User: The target is a SnoaL-like polyketide cyclase from Chitinophaga.

Its sequence is: MKPIYMLLLVLHTAGLTHAQTIKKGTMEKNKEVVRKLYEEALNKRHLHLLQDLVSPEYTAIQGVKGPAGFETTLNGILKGFADAHWDVQEYIAEGDKVMVRWKFQGTHTGQFAAYAPTGKAVNNDGLGIYQLKDGKVVTTQVYTDRLSFLQQLGILPKEI

The starting design, a 64-residue minibinder, is: MDLRKKRFVVFSKEENKFKIMDYEEFQALLSQDPNFKESNIHYISEGFFKAEIGGKRFIFAILD

Where does the binder sit?

Expert: It lies across the target's strands, where Ile92, Met99, Leu127, Ile129 and Tyr143 form a largely hydrophobic surface, with charged residues such as Glu94, Arg101 and Asp145 alongside. All structures and binding effects here are model predictions, and experiments might show something different.

User: The binder's Val9, in its first strand, rests against target Met99. What does valine 9 to isoleucine do?

Expert: The modelled interaction gets weaker. Ile9 still meets Met99, but binder Leu63 loses its packing against target Glu94 and Ile129. The extra methyl group may disturb the fit of its neighbours. The starting design remains the parent, the best design so far and the basis for each new variant.

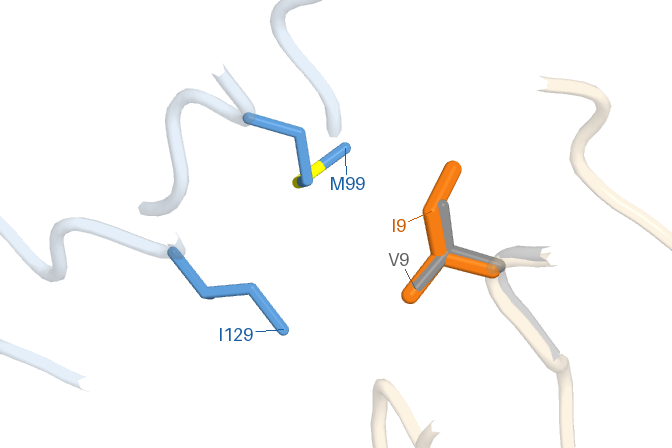
Valine 9 to isoleucine, with the old side chain in gray, the new one in orange, and target Met99 and Ile129 in blue. Here and below, any dashes link polar atoms that lie close in one sampled model; the text goes by what most predictions agree on, which may be fewer bonds.

User: Phe48, in the binder's fourth strand, nestles among target Leu127, Ile129, Gln141, Val142 and Tyr143. What about phenylalanine 48 to tyrosine?

Expert: That makes the modelled interaction much weaker, and the parent stays. The variant cannot be placed reliably, so its contacts are unknown. Phenylalanine probably fits this mostly nonpolar patch closely, leaving an added hydroxyl without room or a partner.

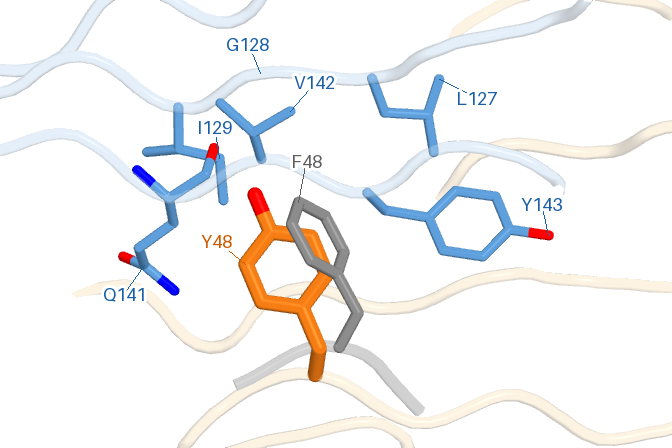
Phenylalanine 48 to tyrosine, with target Leu127, Gly128, Ile129, Gln141, Val142 and Tyr143.

User: In the second strand, binder Phe18 makes a backbone hydrogen bond to target Glu90 and packs against Glu90, Ile92, Met99, Val100, Arg101 and Leu127. How does phenylalanine 18 to tyrosine fare?

Expert: The modelled interaction weakens sharply, and no dependable binding arrangement emerges, so the mutation is dropped. A rigid ring with a polar tip may be hard to accommodate in such enclosed surroundings.

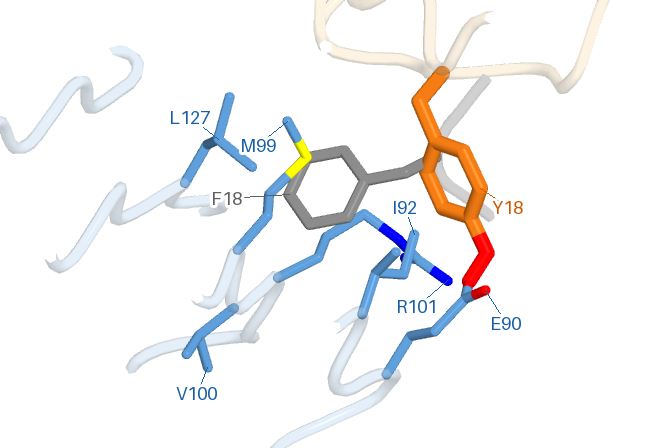
Phenylalanine 18 to tyrosine, among target Glu90, Ile92, Met99, Val100, Arg101 and Leu127.

User: Back at binder Phe48, on the patch around target Leu127 and Tyr143, what comes of phenylalanine 48 to histidine?

Expert: A far weaker modelled interaction, with the binder's position uncertain. Histidine is aromatic but smaller and more polar, so it likely cannot supply the same hydrophobic surface. The parent keeps Phe48.

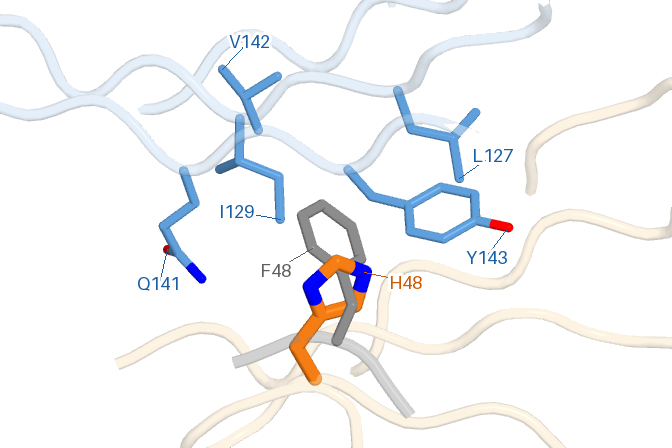
Phenylalanine 48 to histidine, beside target Leu127, Ile129, Gln141, Val142 and Tyr143.

User: Lys13, in a binder loop, forms a salt bridge with target Asp145. What happens with lysine 13 to isoleucine?

Expert: The modelled interaction gets much weaker, and the variant is set aside. There is no trustworthy pose to inspect, but isoleucine cannot form a salt bridge, and losing that charge pairing is a plausible cause.

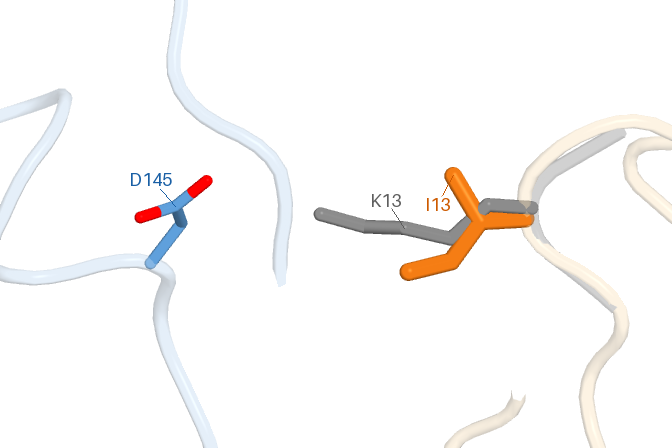
Lysine 13 to isoleucine, near target Asp145.

User: Binder Glu46, also in a loop, lies against target Gln141 and Val142. It has a backbone hydrogen bond to Gln141 and a hydrogen bond to the backbone of Val142. What about glutamate 46 to arginine?

Expert: This greatly weakens the modelled interaction and leaves the pose unresolved. Arginine is longer and oppositely charged, and its side chain donates hydrogen bonds where glutamate accepts them, so it may be unable to engage the target's backbone in the same way. Glu46 stays.

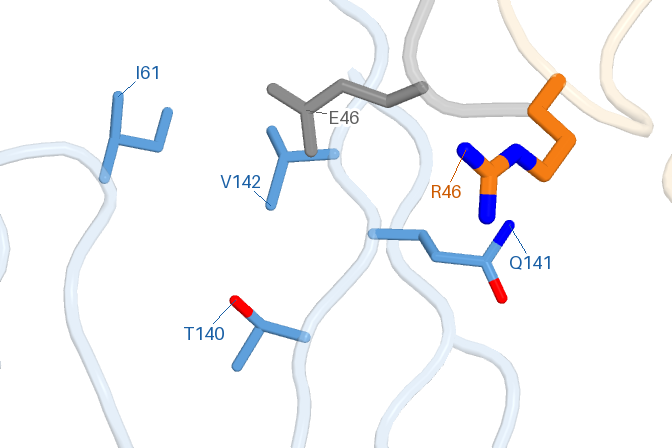
Glutamate 46 to arginine, with target Ile61, Thr140, Gln141 and Val142.

User: Returning to binder Phe18, surrounded by target Ile92, Met99 and their neighbours, what does phenylalanine 18 to methionine do?

Expert: The modelled interaction gets stronger, and this variant becomes the parent. Met18 keeps the backbone hydrogen bond to target Glu90 and touches the same residues as before, so the contacts alone do not explain the gain. Perhaps a flexible nonpolar chain settles more easily into a space that is tight for phenylalanine and unsuitable for tyrosine.

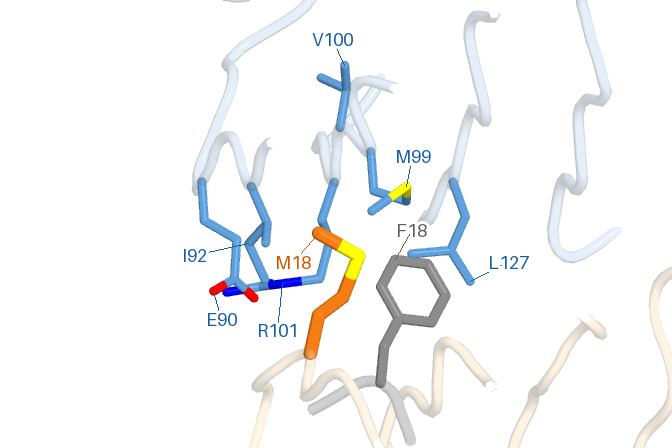
Phenylalanine 18 to methionine, among target Glu90, Ile92, Met99, Val100, Arg101 and Leu127.

User: Ser31, in the binder's helix, has no consistent contact with the target. How does serine 31 to asparagine compare with the new parent?

Expert: The modelled interaction is about the same. Asn31 finds no lasting partner either, which probably explains why this polar swap matters little. It is not carried forward.

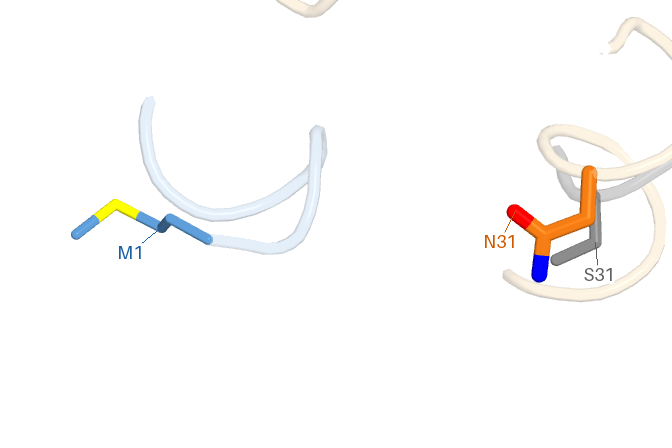
Serine 31 to asparagine, with target Met1.

User: And phenylalanine 48 to leucine, where the binder's ring meets target Leu127, Ile129 and Gln141 through Tyr143?

Expert: The modelled interaction becomes far weaker, with no reliable placement, so Phe48 stays. Leucine is hydrophobic but lacks the broad, flat ring. Together with tyrosine and histidine, it suggests that this patch needs phenylalanine's size, shape and nonpolar character at once.

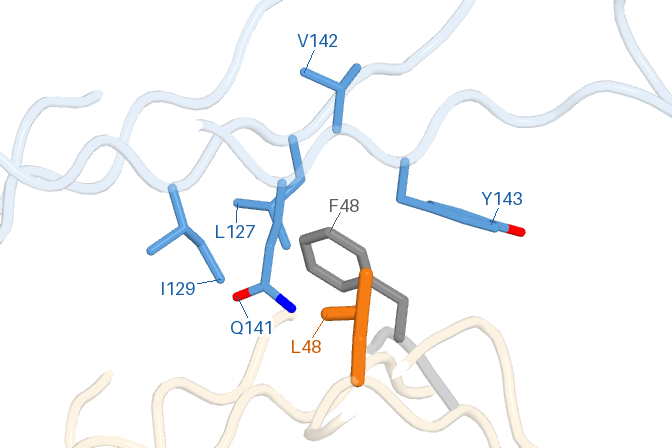
Phenylalanine 48 to leucine, beside target Leu127, Ile129, Gln141, Val142 and Tyr143.

User: Binder Lys5 sits in a loop without a regular target partner. What follows from lysine 5 to proline?

Expert: The modelled interaction holds roughly level, and the parent is retained. Pro5 has no regular partner either, though the pose shifts and binder Leu63 gains a backbone hydrogen bond to target Lys97. An added bond need not bring a net predicted gain.

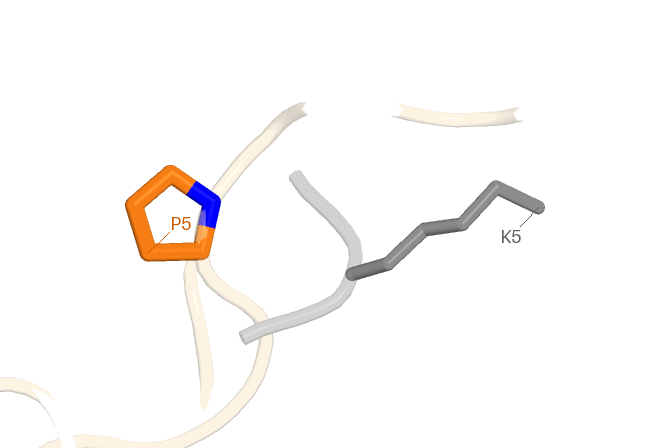
Lysine 5 to proline, with no target residue near enough to draw.

User: In the current parent, binder Lys13 forms salt bridges with both Asp125 and Asp145 of the target. What about lysine 13 to phenylalanine?

Expert: The modelled interaction is much weaker, and the binder has no well-defined position. As with isoleucine, a hydrophobic side chain replaces a positive charge facing acidic residues, which supports the idea that the charge matters. The parent keeps Lys13.

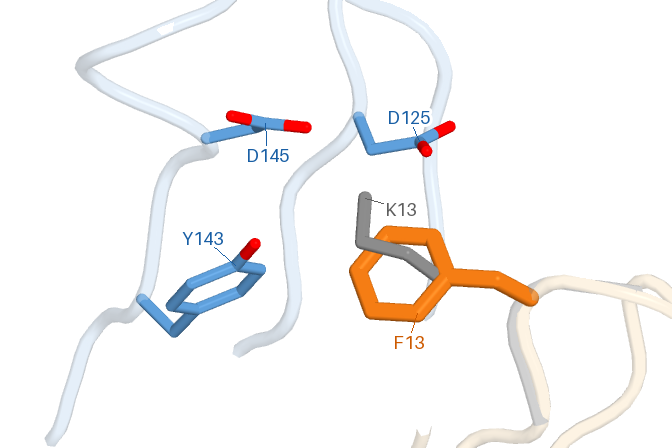
Lysine 13 to phenylalanine, near target Asp125, Tyr143 and Asp145.

User: Leu3, in the binder's opening loop, leans on target Leu8. What does leucine 3 to arginine change?

Expert: The strength of the modelled interaction hardly changes. Arg3 holds no stable contact and the binder moves, with its Glu46 losing packing against target Val142 and its Leu63 gaining a backbone hydrogen bond to target Lys97. These changes may offset each other, or the leucine contact may contribute little. Leu3 stays.

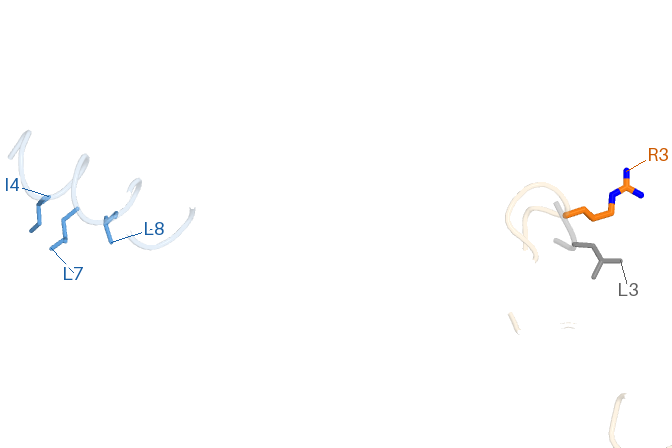
Leucine 3 to arginine, with target Ile4, Leu7 and Leu8.

User: Binder Leu30 is in the helix and makes no sustained target contact. How about leucine 30 to alanine?

Expert: It leaves the modelled interaction much as it is, and is not kept. Ala30 also lacks a sustained contact, while the pose shifts and binder Leu63 picks up the backbone hydrogen bond to target Lys97. The interface seems not to depend on bulk here.

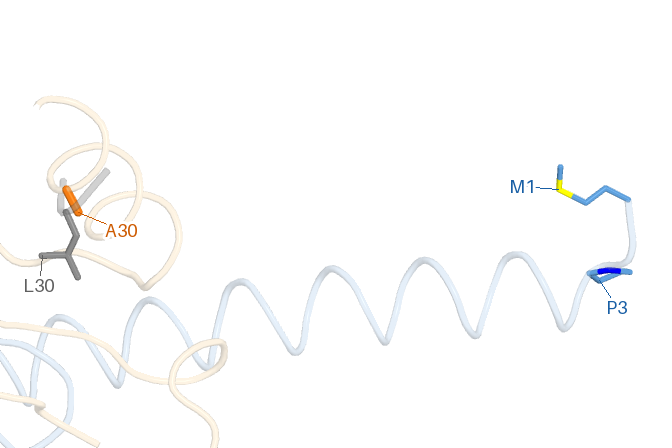
Leucine 30 to alanine, with target Met1 and Pro3.

User: In the same helix, binder Gln27 only grazes target Ile4. What does glutamine 27 to methionine give?

Expert: A modelled interaction of similar strength, so the parent stands. The binder repositions, and Met27 makes no persistent contact. A more hydrophobic side chain presumably offers little unless it settles against the target.

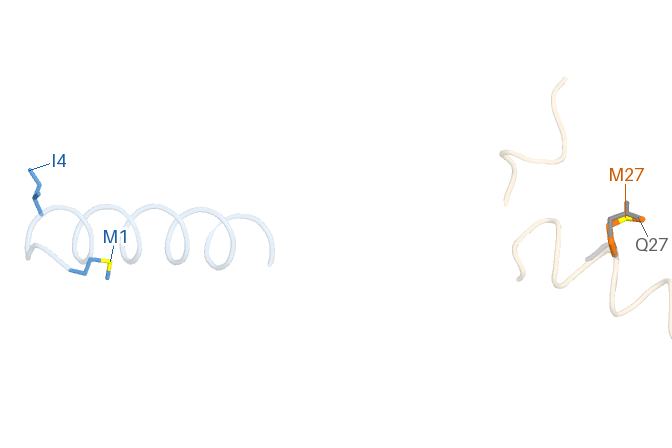
Glutamine 27 to methionine, near target Met1 and Ile4.

User: Gly47, in the binder loop between Glu46 and Phe48, lightly brushes target Gln141. What about glycine 47 to histidine?

Expert: The modelled interaction gets far weaker, and the mutation is discarded. His47 does pack against Gln141, but the pose shifts. Binder Glu46 loses its hydrogen bonds to target Gln141 and Val142, and binder Phe11 comes away from target Leu127. Glycine's small size or backbone freedom probably lets this loop lie close enough to form those bonds.

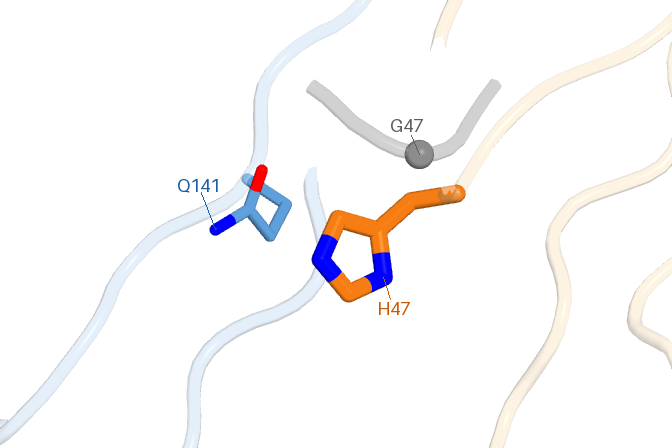
Glycine 47 to histidine, beside target Gln141.

User: Asn16, in the binder's second strand, has a backbone hydrogen bond and a further hydrogen bond to target Arg101. How does asparagine 16 to aspartate fare?

Expert: It strengthens the modelled interaction, and the variant becomes the parent, carrying Met18 as well. Asp16 retains the backbone bond and forms salt bridges with target Arg101 and Lys103. It also sits near the like-charged target Asp125, but attraction to the basic residues apparently outweighs that repulsion, with almost no change in side-chain shape. Elsewhere, binder Ile59 loses contact with target Leu127.

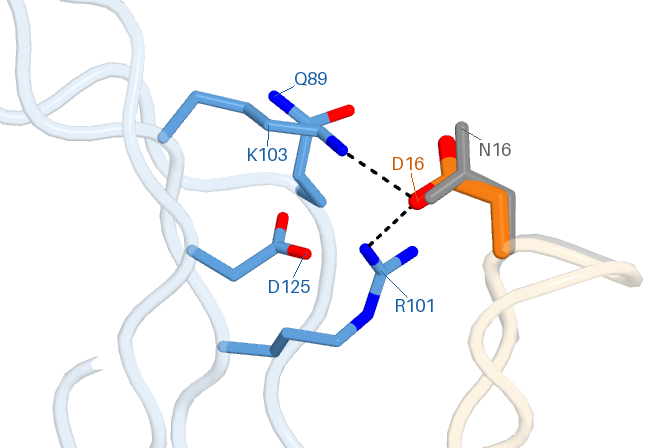
Asparagine 16 to aspartate, with target Gln89, Arg101, Lys103 and Asp125.

User: In this parent, binder Glu46 packs against target Gln141 and hydrogen-bonds to Gln141 and Val142. What happens with glutamate 46 to asparagine?

Expert: The modelled interaction is essentially unchanged, so the parent keeps Glu46. The pose shifts and the packing is lost, but Asn46 preserves both hydrogen bonds. Set beside the arginine result, this suggests that hydrogen bonding matters more here than negative charge.

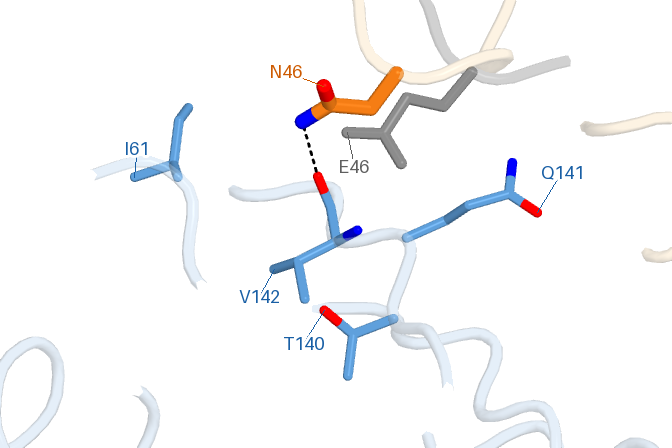
Glutamate 46 to asparagine, with target Ile61, Thr140, Gln141 and Val142.

User: Which design is best overall?

Expert: The one combining phenylalanine 18 to methionine with asparagine 16 to aspartate. Its modelled interaction is far stronger than the starting design's, and its interface is predicted with confidence.

Its sequence is: MDLRKKRFVVFSKEEDKMKIMDYEEFQALLSQDPNFKESNIHYISEGFFKAEIGGKRFIFAILD

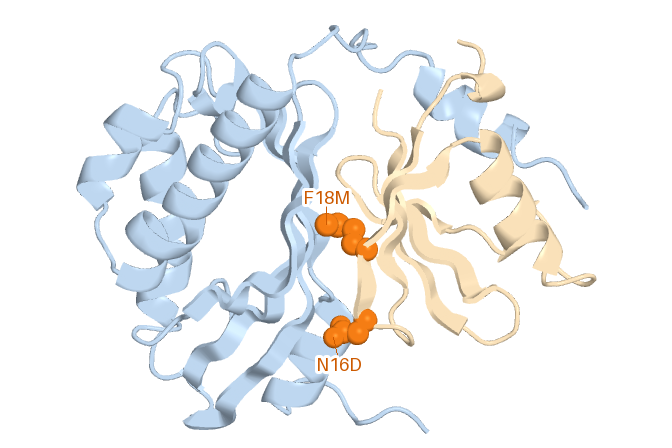
The whole final complex, with the target in pale blue, the binder in pale orange, and the changed side chains, Asp16 and Met18, as orange spheres.

User: What does this target want from a binder?

Expert: The predictions favor closely fitted hydrophobic side chains on the target's strands, flanked by complementary charges. At binder position 48, against target Leu127, Ile129 and Tyr143, they prefer phenylalanine to tyrosine, histidine or leucine. At binder position 18, by target Ile92 and Met99, they prefer flexible methionine to phenylalanine and strongly disfavor tyrosine.

Around that core, they favor a positive residue at binder position 13, facing target Asp125 and Asp145, and aspartate at binder position 16, facing target Arg101 and Lys103. Binder position 46 appears to need a hydrogen bond acceptor for the backbone of target Val142, with glutamate or asparagine both serving. Smaller residues fare better at binder positions 47 and 9, where glycine beats histidine and valine beats isoleucine.

The mutations at binder positions 3, 5, 27, 30 and 31 make little predicted difference, and other contacts, such as the salt bridge from binder Arg7 to target Glu94, remain untested. The predictions argue against polar rings in the hydrophobic core, nonpolar replacements for binder Lys13, and bulkier residues in the loop that meets target Gln141 and Val142.